Engineer: The target is a DUF6888 domain-containing protein from Nostocales, possibly just one domain of it. Its sequence is: MNIVGLPTAEQLKTCFVLGASITSMYQTINLIRIDERTKEIYFLAGKEIELVILENGDWSFYNGYPRF

The starting binder is an antibody Fv: VH: EVQLVESGAEVKKPGASVKVSCKASGYTSTKYFSHWVRQAPGQRLEWMGWIFASYGLVKYSQKFQDRVTITRDTSASTAYMELSSLRSEDTAIYYCARNRPYGDNEKPYRAIARMEYWGQGTLVTVSS VL: QSALTQPASVSGSPGQSITISCTGTSSDVKNLDYVSWFQQHPGKAPKLMLYDVSKRASGVSSRFSGSKSGNTASLTISGLQAEDEADYYCSSEGPPTTIVFGGGTKLTVL

Folding the sequences together gives this model.
Amino acid sequence: MNIVGLPTAEQLKTCFVLGASITSMYQTINLIRIDERTKEIYFLAGKEIELVILENGDWSFYNGYPRF
Amino acid sequence: EVQLVESGAEVKKPGASVKVSCKASGYTSTKYFSHWVRQAPGQRLEWMGWIFASYGLVKYSQKFQDRVTITRDTSASTAYMELSSLRSEDTAIYYCARNRPYGDNEKPYRAIARMEYWGQGTLVTVSS
Amino acid sequence: QSALTQPASVSGSPGQSITISCTGTSSDVKNLDYVSWFQQHPGKAPKLMLYDVSKRASGVSSRFSGSKSGNTASLTISGLQAEDEADYYCSSEGPPTTIVFGGGTKLTVL
Repeated sequence: MNIVGLPTAEQLKTCFVLGASITSMYQTINLIRIDERTKEIYFLAGKEIELVILENGDWSFYNGYPRF
Repeated sequence: EVQLVESGAEVKKPGASVKVSCKASGYTSTKYFSHWVRQAPGQRLEWMGWIFASYGLVKYSQKFQDRVTITRDTSASTAYMELSSLRSEDTAIYYCARNRPYGDNEKPYRAIARMEYWGQGTLVTVSS
Repeated sequence: QSALTQPASVSGSPGQSITISCTGTSSDVKNLDYVSWFQQHPGKAPKLMLYDVSKRASGVSSRFSGSKSGNTASLTISGLQAEDEADYYCSSEGPPTTIVFGGGTKLTVL
């Protein structure tokens, strides 16, 4: 069964690594959301962390306005 | 005054590992990126990676990602870089660098490239 | 090929102005708005001179200025002095949120 907007395996691995690092520093995970159109994952943490995880599992700081 | 003090010079054999430390004095904030940059004799600067101290996030240069590990001890204001499987071409000066702490309302990524503070460099010599 | 291209060397006489270019040559170099410039004297660590294209770091002389146009950032040194003789590196943010250095430019003051 395929669910629309399901993350790739590489995206899931990246989410776990980022989440583990962030929570090991006692920072909060505030939002994890996939954009079904772009397949980008938005990952918000702590007071200032805004990340985007690309379909191939690469990630960066999100440096624009939210797309949703 | 902020100072970055790196650990002393190292001499290593091919195939060994080296771990260089970088201790900061003059501030206590964790709102910084700690970078590692190397320079082989007569060569250009090469960025190796950064660690974002308050979140433990890392980015590595694609060239080094299989051999480099960057860590920190935030309570000691110290960053570490470990390079494994050393080769003769890894002979270089290894610099640590930090941006100044970003402000409460500043996006962290705006500060990454502002490497204002530099260590004096650690010479690592790899020879057989 | 380097993602940031600098001339290998430039030279000038005392009192002249010189310009060092830094050109992004691939789509991998995304944020030329965050170009930094570093000065490095022989045997010394790099020193941040400019950041965000044109902002001077603390204690840097107003003789150092920066600009950009298209894919090229420029460092201009006016009133050239002997102590300006050094290597100069540009850096930019690369994807994904990495750092790229240019190949460096040797400035000789004649």

Where is the site?

Analyst: It spans a target helix carrying Ile22 and Met25, strands carrying Ile49, Glu50 and Trp59 to Phe61, and loops carrying Gln27, Glu48 and Asn63. Binder residues are marked HC or LC, for heavy or light chain, and numbered sequentially along each. All structures and outcomes here are computed, not measured. Each variant is compared with the parent sequence, the best design so far.

Engineer: How do HC Phe33Glu, Trp50Thr and Lys59Glu affect the favourability of binding?

Analyst: It is predicted to fall sharply, with no reliable pose. In the parent, both aromatics pack against target Phe61, while HC Lys59 lies on target Trp59 and hydrogen-bonds to its backbone. Glutamate and threonine probably cover these rings poorly.

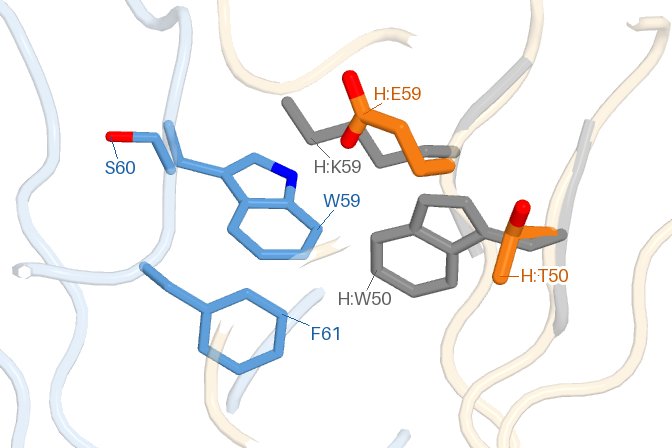
HC Lys59Glu and Trp50Thr overlaid on the parent's pose near target Trp59 and Phe61, with old side chains gray, new ones orange and target residues blue. These views use one predicted model apiece and draw its polar contacts as dashes; the text goes by what most predictions agree on, which may be fewer bonds.

Engineer: Tell me whether HC Ser54Ala with Tyr55Arg gains or loses affinity.

Analyst: It loses much of its predicted affinity, and its placement becomes uncertain. HC Ser54 only grazes the target, but HC Tyr55 nestles among target Ile22, Gln27, Gly46, Glu48 and Ile49, hydrogen-bonding to Glu48 and the Lys47 backbone. Flexible, charged arginine seems a poor substitute for that ring.

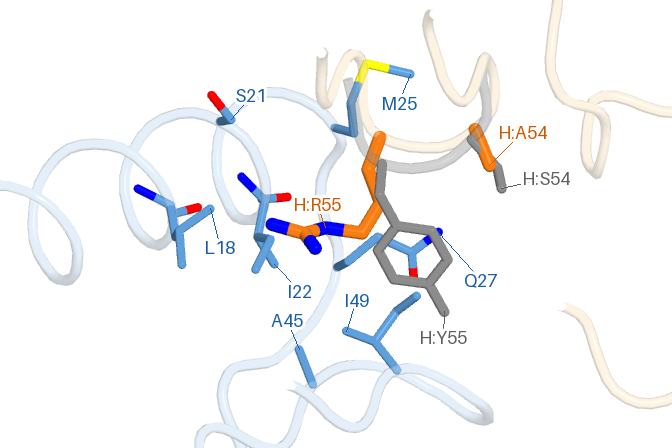
HC Tyr55Arg and Ser54Ala overlaid on the parent's pose near target Ile22, Gln27 and Ile49.

Engineer: Could LC Lys30Gly and Thr97Ser cost the binder some grip?

Analyst: No, the modelled grip tightens, and this becomes the parent sequence. LC Ser97 keeps threonine's contact with target Ser60 and hydrogen bond to the Phe61 backbone, but stops packing on Phe61. LC position 30 makes no steady contact either way, and minding the contacts alone leaves the gain unexplained.

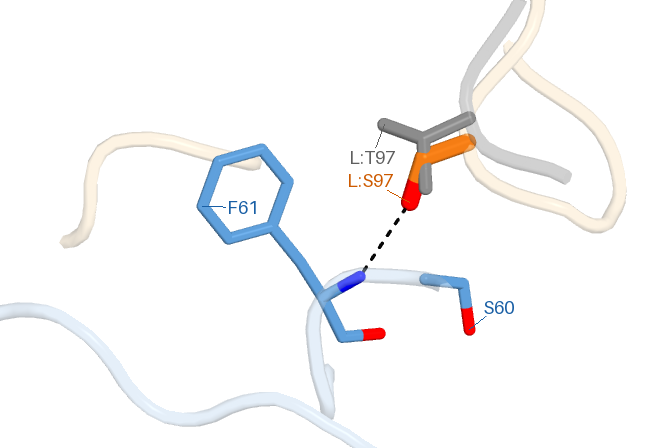
LC Thr97Ser beside target Ser60 and Phe61.

Engineer: What do HC Leu57Asn, Pro108Ala and Ile112Val do to binding?

Analyst: Predicted binding drops steeply, leaving no dependable pose. In the parent, HC Leu57 rests on target Trp59, HC Pro108 on Glu48 and Phe61, and HC Ile112 on Phe61. Each mutation removes nonpolar surface, which may be the shared problem.

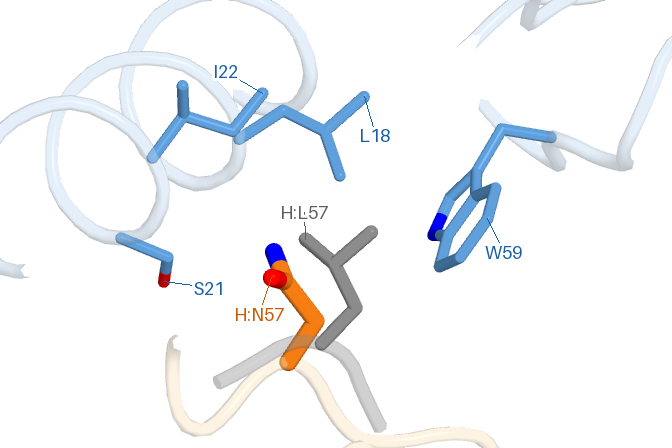
HC Leu57Asn overlaid on the parent's pose near target Ile22 and Trp59.

Engineer: Does affinity rise or fall with HC Phe33Arg, HC Val58Leu and LC Leu32Phe?

Analyst: It is predicted to fall. HC Arg33 still reaches target Phe61, but HC Phe52, Pro108 and Ile112 lose that ring, suggesting the charge disturbs the hydrophobic cluster. HC position 58 remains peripheral, and LC Phe32 gains packing on target Asn63.

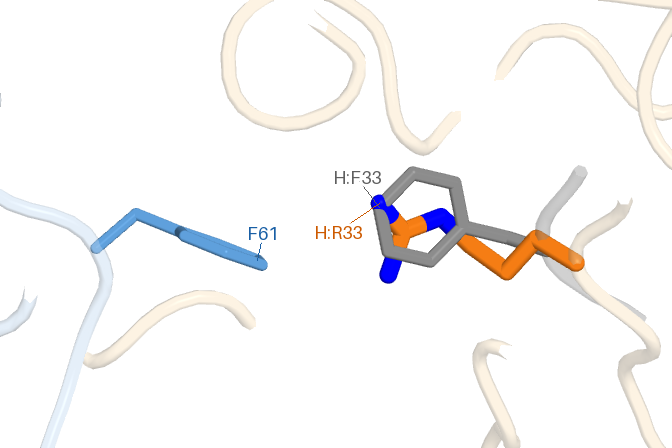
HC Phe33Arg beside target Phe61.

Engineer: Could HC Lys59Phe and LC Ser97Tyr loosen the grip?

Analyst: Yes, greatly in the prediction, and no convincing pose emerges. The parent residues hydrogen-bond to the backbone of target Trp59 and Phe61, respectively. Phenylalanine's side chain cannot do that, and two new rings may crowd the strand.

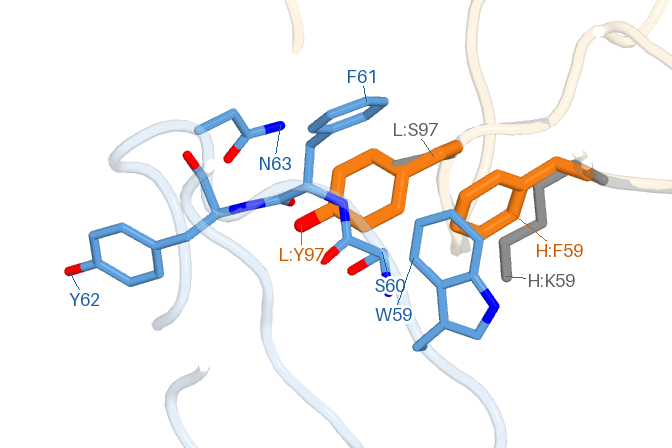
LC Ser97Tyr and HC Lys59Phe overlaid on the parent's pose along target Trp59 to Asn63.

Engineer: How does binding respond to HC Ala53Leu and Ser54Leu?

Analyst: Predicted binding is about the same, so the parent stays. Like the originals, the leucines only brush the target around Met25 and Gln27, and HC Tyr55 loses target Ile22. There seems to be room here, but little for them to pack against.

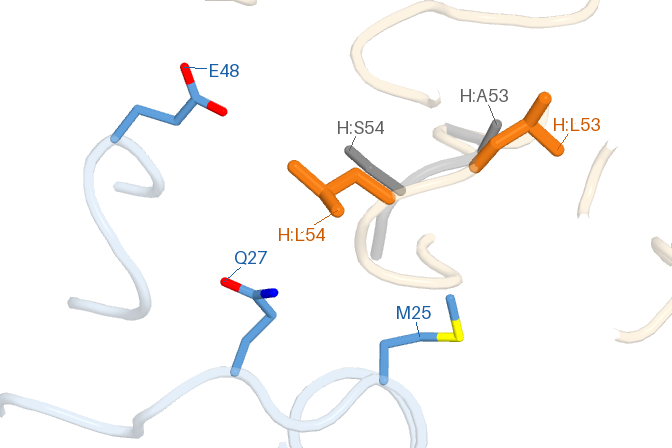
HC Ser54Leu and Ala53Leu near target Met25, Gln27 and Glu48.

Engineer: Tell me whether HC Lys59Arg with LC Asp33Arg gains or loses affinity.

Analyst: It loses predicted affinity. HC Arg59 keeps lysine's contacts and adds a salt bridge to target Asp58, while LC Arg33 just skims target Asn63. Despite some gains elsewhere, HC Leu57 leaves target Trp59 and HC Tyr102 leaves target Glu48, which may outweigh the new bridge.

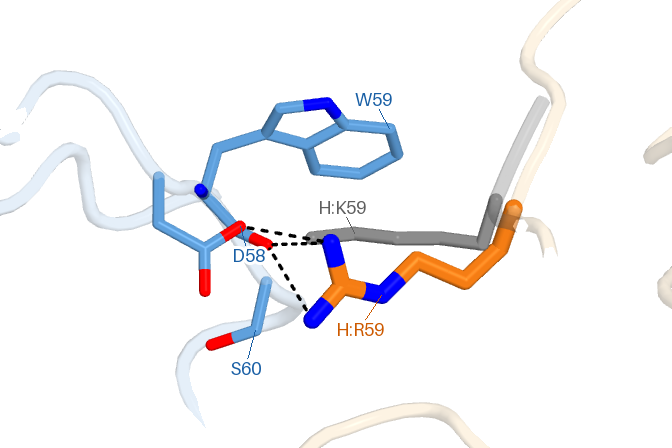
HC Lys59Arg beside target Asp58, Trp59 and Ser60.

Engineer: Could HC Val58Ile, HC Lys107Arg and LC Val35Ala cost some grip?

Analyst: No, the modelled grip stays about as before, and the parent is kept. Arginine preserves lysine's salt bridge to target Glu50, so either positive side chain appears to serve. The other two positions make little or no contact.

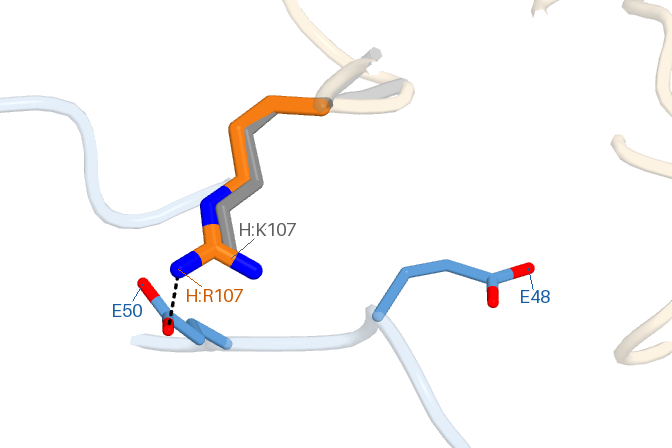
HC Lys107Arg near target Glu48 and Glu50.

Engineer: How do HC Ala53Pro, Val58Ile and Asp104Glu affect favourability?

Analyst: It goes up in the prediction, making this the parent sequence. None of these positions gains a firm contact. However, HC Ser54 gains a backbone hydrogen bond to target Gln27, and HC Tyr55 packs on target Ala45 and regains its bond to the Lys47 backbone. Proline may steady the CDR-H2 loop, but its effect is not isolated, and both bonds also appear in variants that don't improve.

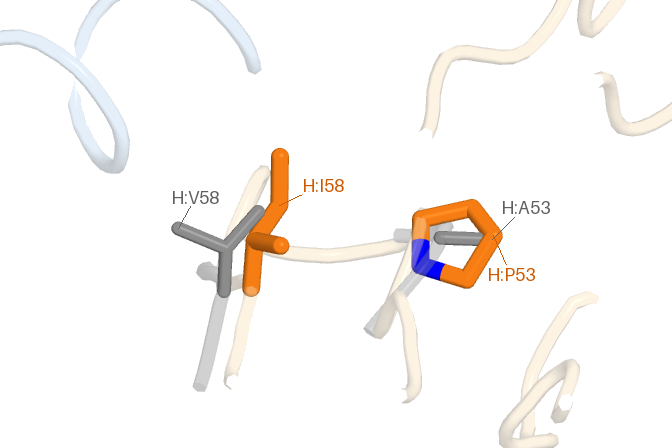
HC Ala53Pro and Val58Ile, with no target residue close enough to draw.

Engineer: Does HC Ser54Ala with LC Asn31Ser gain or lose affinity?

Analyst: Neither; predicted affinity is essentially unchanged, and the parent stands. The bond to target Gln27 uses the binder's backbone, so alanine keeps it, and LC position 31 has no steady contact. This points to Tyr55Arg as the likelier cause of the earlier loss with Ser54Ala.

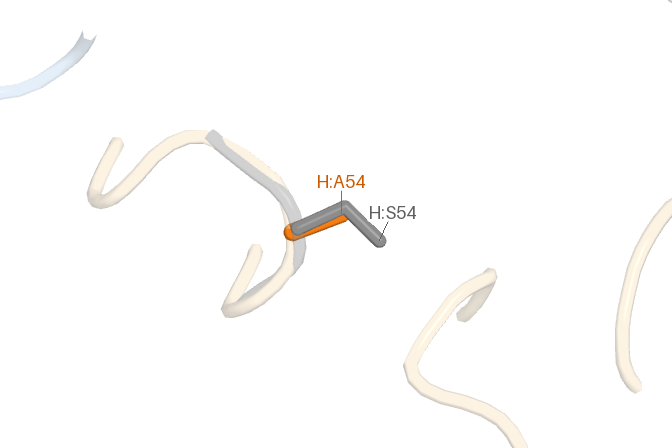
HC Ser54Ala, with no target residue close enough to draw.

Engineer: Could HC Ser54Lys and Tyr55Asp weaken the hold?

Analyst: Yes, the modelled hold weakens severely, with no trustworthy pose. Aspartate is probably too short to replace tyrosine's packing, and would bring negative charge near target Glu48. The lysine may contribute too.

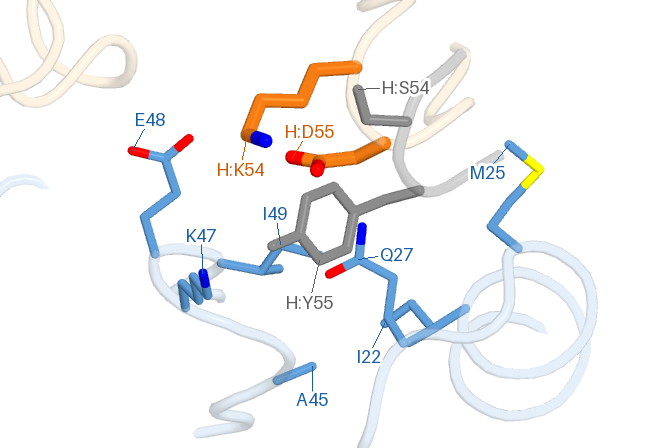
HC Tyr55Asp and Ser54Lys near target Ile22, Gln27, Glu48 and Ile49.

Engineer: What happens to binding with HC Glu104Gln and LC Pro96Arg?

Analyst: Predicted binding hardly moves, so neither is kept. HC position 104 still lacks steady contact. LC Pro96 only grazes the target, whereas arginine forms a salt bridge with target Asp58. Water may compete for those charges, leaving little net benefit.

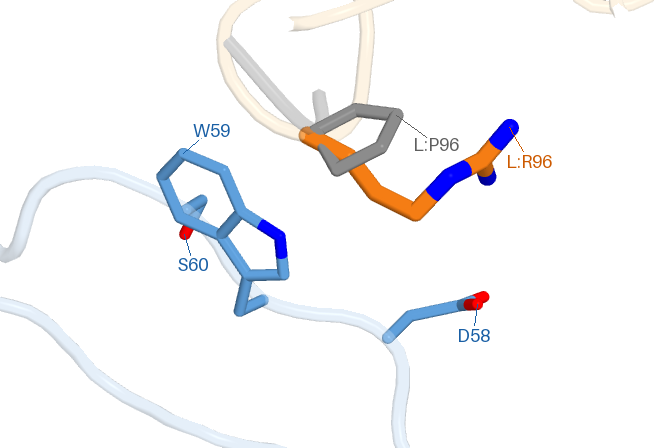
LC Pro96Arg beside target Asp58, Trp59 and Ser60.

Engineer: Tell me whether HC Lys59Asp, Pro108Val and Tyr109Val gain or lose affinity.

Analyst: They bring a large predicted loss, and the pose is unresolved. Aspartate cannot donate lysine's hydrogen bond to target Trp59. Valine may reshape CDR-H3 where proline meets target Glu48, and is probably too small to span target Phe61, Tyr62 and Asn63 as tyrosine does.

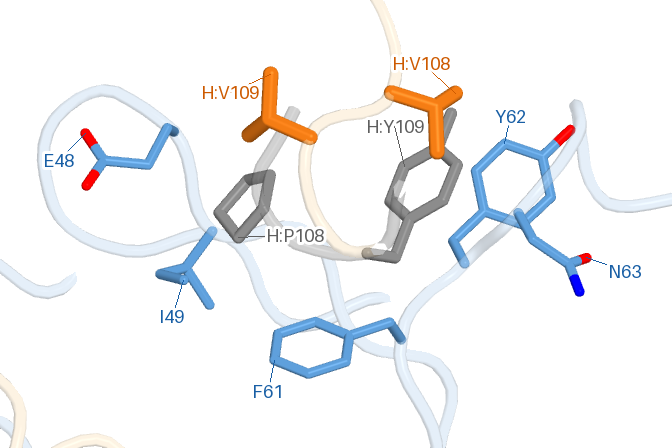
HC Tyr109Val and Pro108Val overlaid on the parent's pose near target Glu48, Phe61 and Asn63.

Engineer: Could HC Phe33Pro, HC Tyr55Phe and LC Leu32Phe cost some grip?

Analyst: Yes, the modelled grip loosens greatly. HC Pro33 loses target Phe61. HC Phe55, lacking the hydroxyl, loses both hydrogen bonds and packs only on target Gln27 and Ile49. LC Phe32 again meets target Asn63, but HC Tyr109 leaves it. The blame cannot be divided among them.

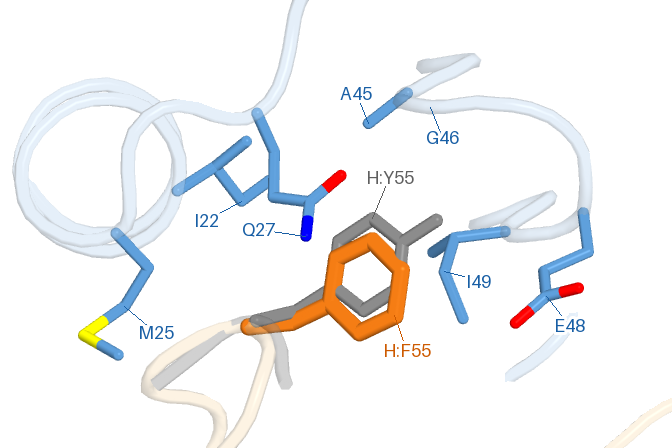
HC Tyr55Phe near target Ile22, Gln27, Glu48 and Ile49.

Engineer: How do HC Pro53Tyr, Ser54Met and Lys59Arg affect favourability?

Analyst: It is predicted to go down. HC Arg59 retains lysine's contacts with target Trp59, and HC Tyr53 only brushes target Met25. HC Met54 loses the bond to target Gln27, while HC Tyr55 loses target Ala45, Gly46 and the Lys47 bond. The loop may shift, though arginine is also suspect, since both variants carrying it at HC position 59 fare worse.

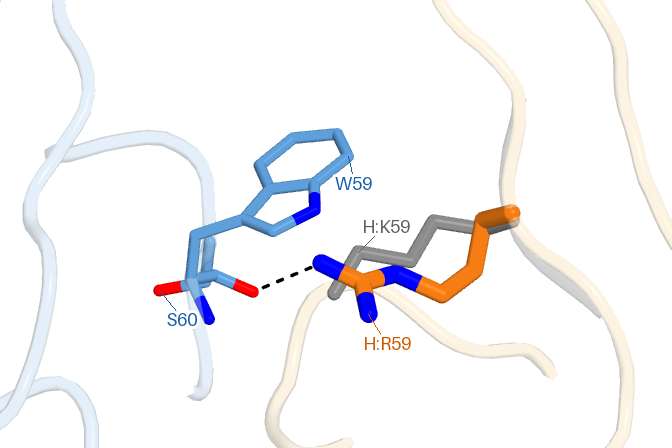
HC Lys59Arg beside target Trp59 and Ser60.

Engineer: Which design comes out best?

Analyst: The one carrying LC Lys30Gly and Thr97Ser with HC Ala53Pro, Val58Ile and Asp104Glu. It is predicted to bind better than the start, with a confidently modelled interface: VH: EVQLVESGAEVKKPGASVKVSCKASGYTSTKYFSHWVRQAPGQRLEWMGWIFPSYGLIKYSQKFQDRVTITRDTSASTAYMELSSLRSEDTAIYYCARNRPYGENEKPYRAIARMEYWGQGTLVTVSS VL: QSALTQPASVSGSPGQSITISCTGTSSDVGNLDYVSWFQQHPGKAPKLMLYDVSKRASGVSSRFSGSKSGNTASLTISGLQAEDEADYYCSSEGPPSTIVFGGGTKLTVL

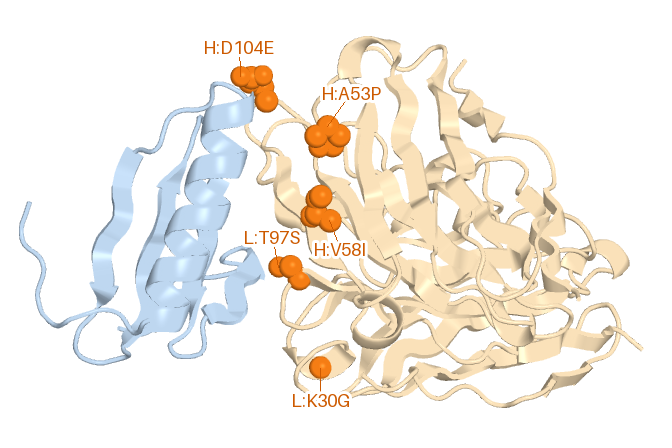
The final complex, with the target pale blue, the binder pale orange and the changed side chains as orange spheres.

Engineer: What does this target want from a binder?

Analyst: The predictions favor aromatic and aliphatic cover for target Phe61 and Trp59, supplied by HC Phe33, Trp50, Phe52, Leu57, Tyr109 and Ile112. They favor tyrosine at HC position 55, offering both a ring and a hydroxyl, and HC Lys59 and a small LC Ser97 to hydrogen-bond to the target's strand. Target Glu48 is met by HC Lys31, Tyr102 and Pro108, and target Glu50 by lysine or arginine at HC position 107.

Since mutations come in groups, individual roles remain inferences. Still, the predictions argue against shrinking or charging the hydrophobic core, replacing HC Tyr55 or Lys59, or counting on extra salt bridges to target Asp58. The predicted gains come from changes around the edges that leave that core in place.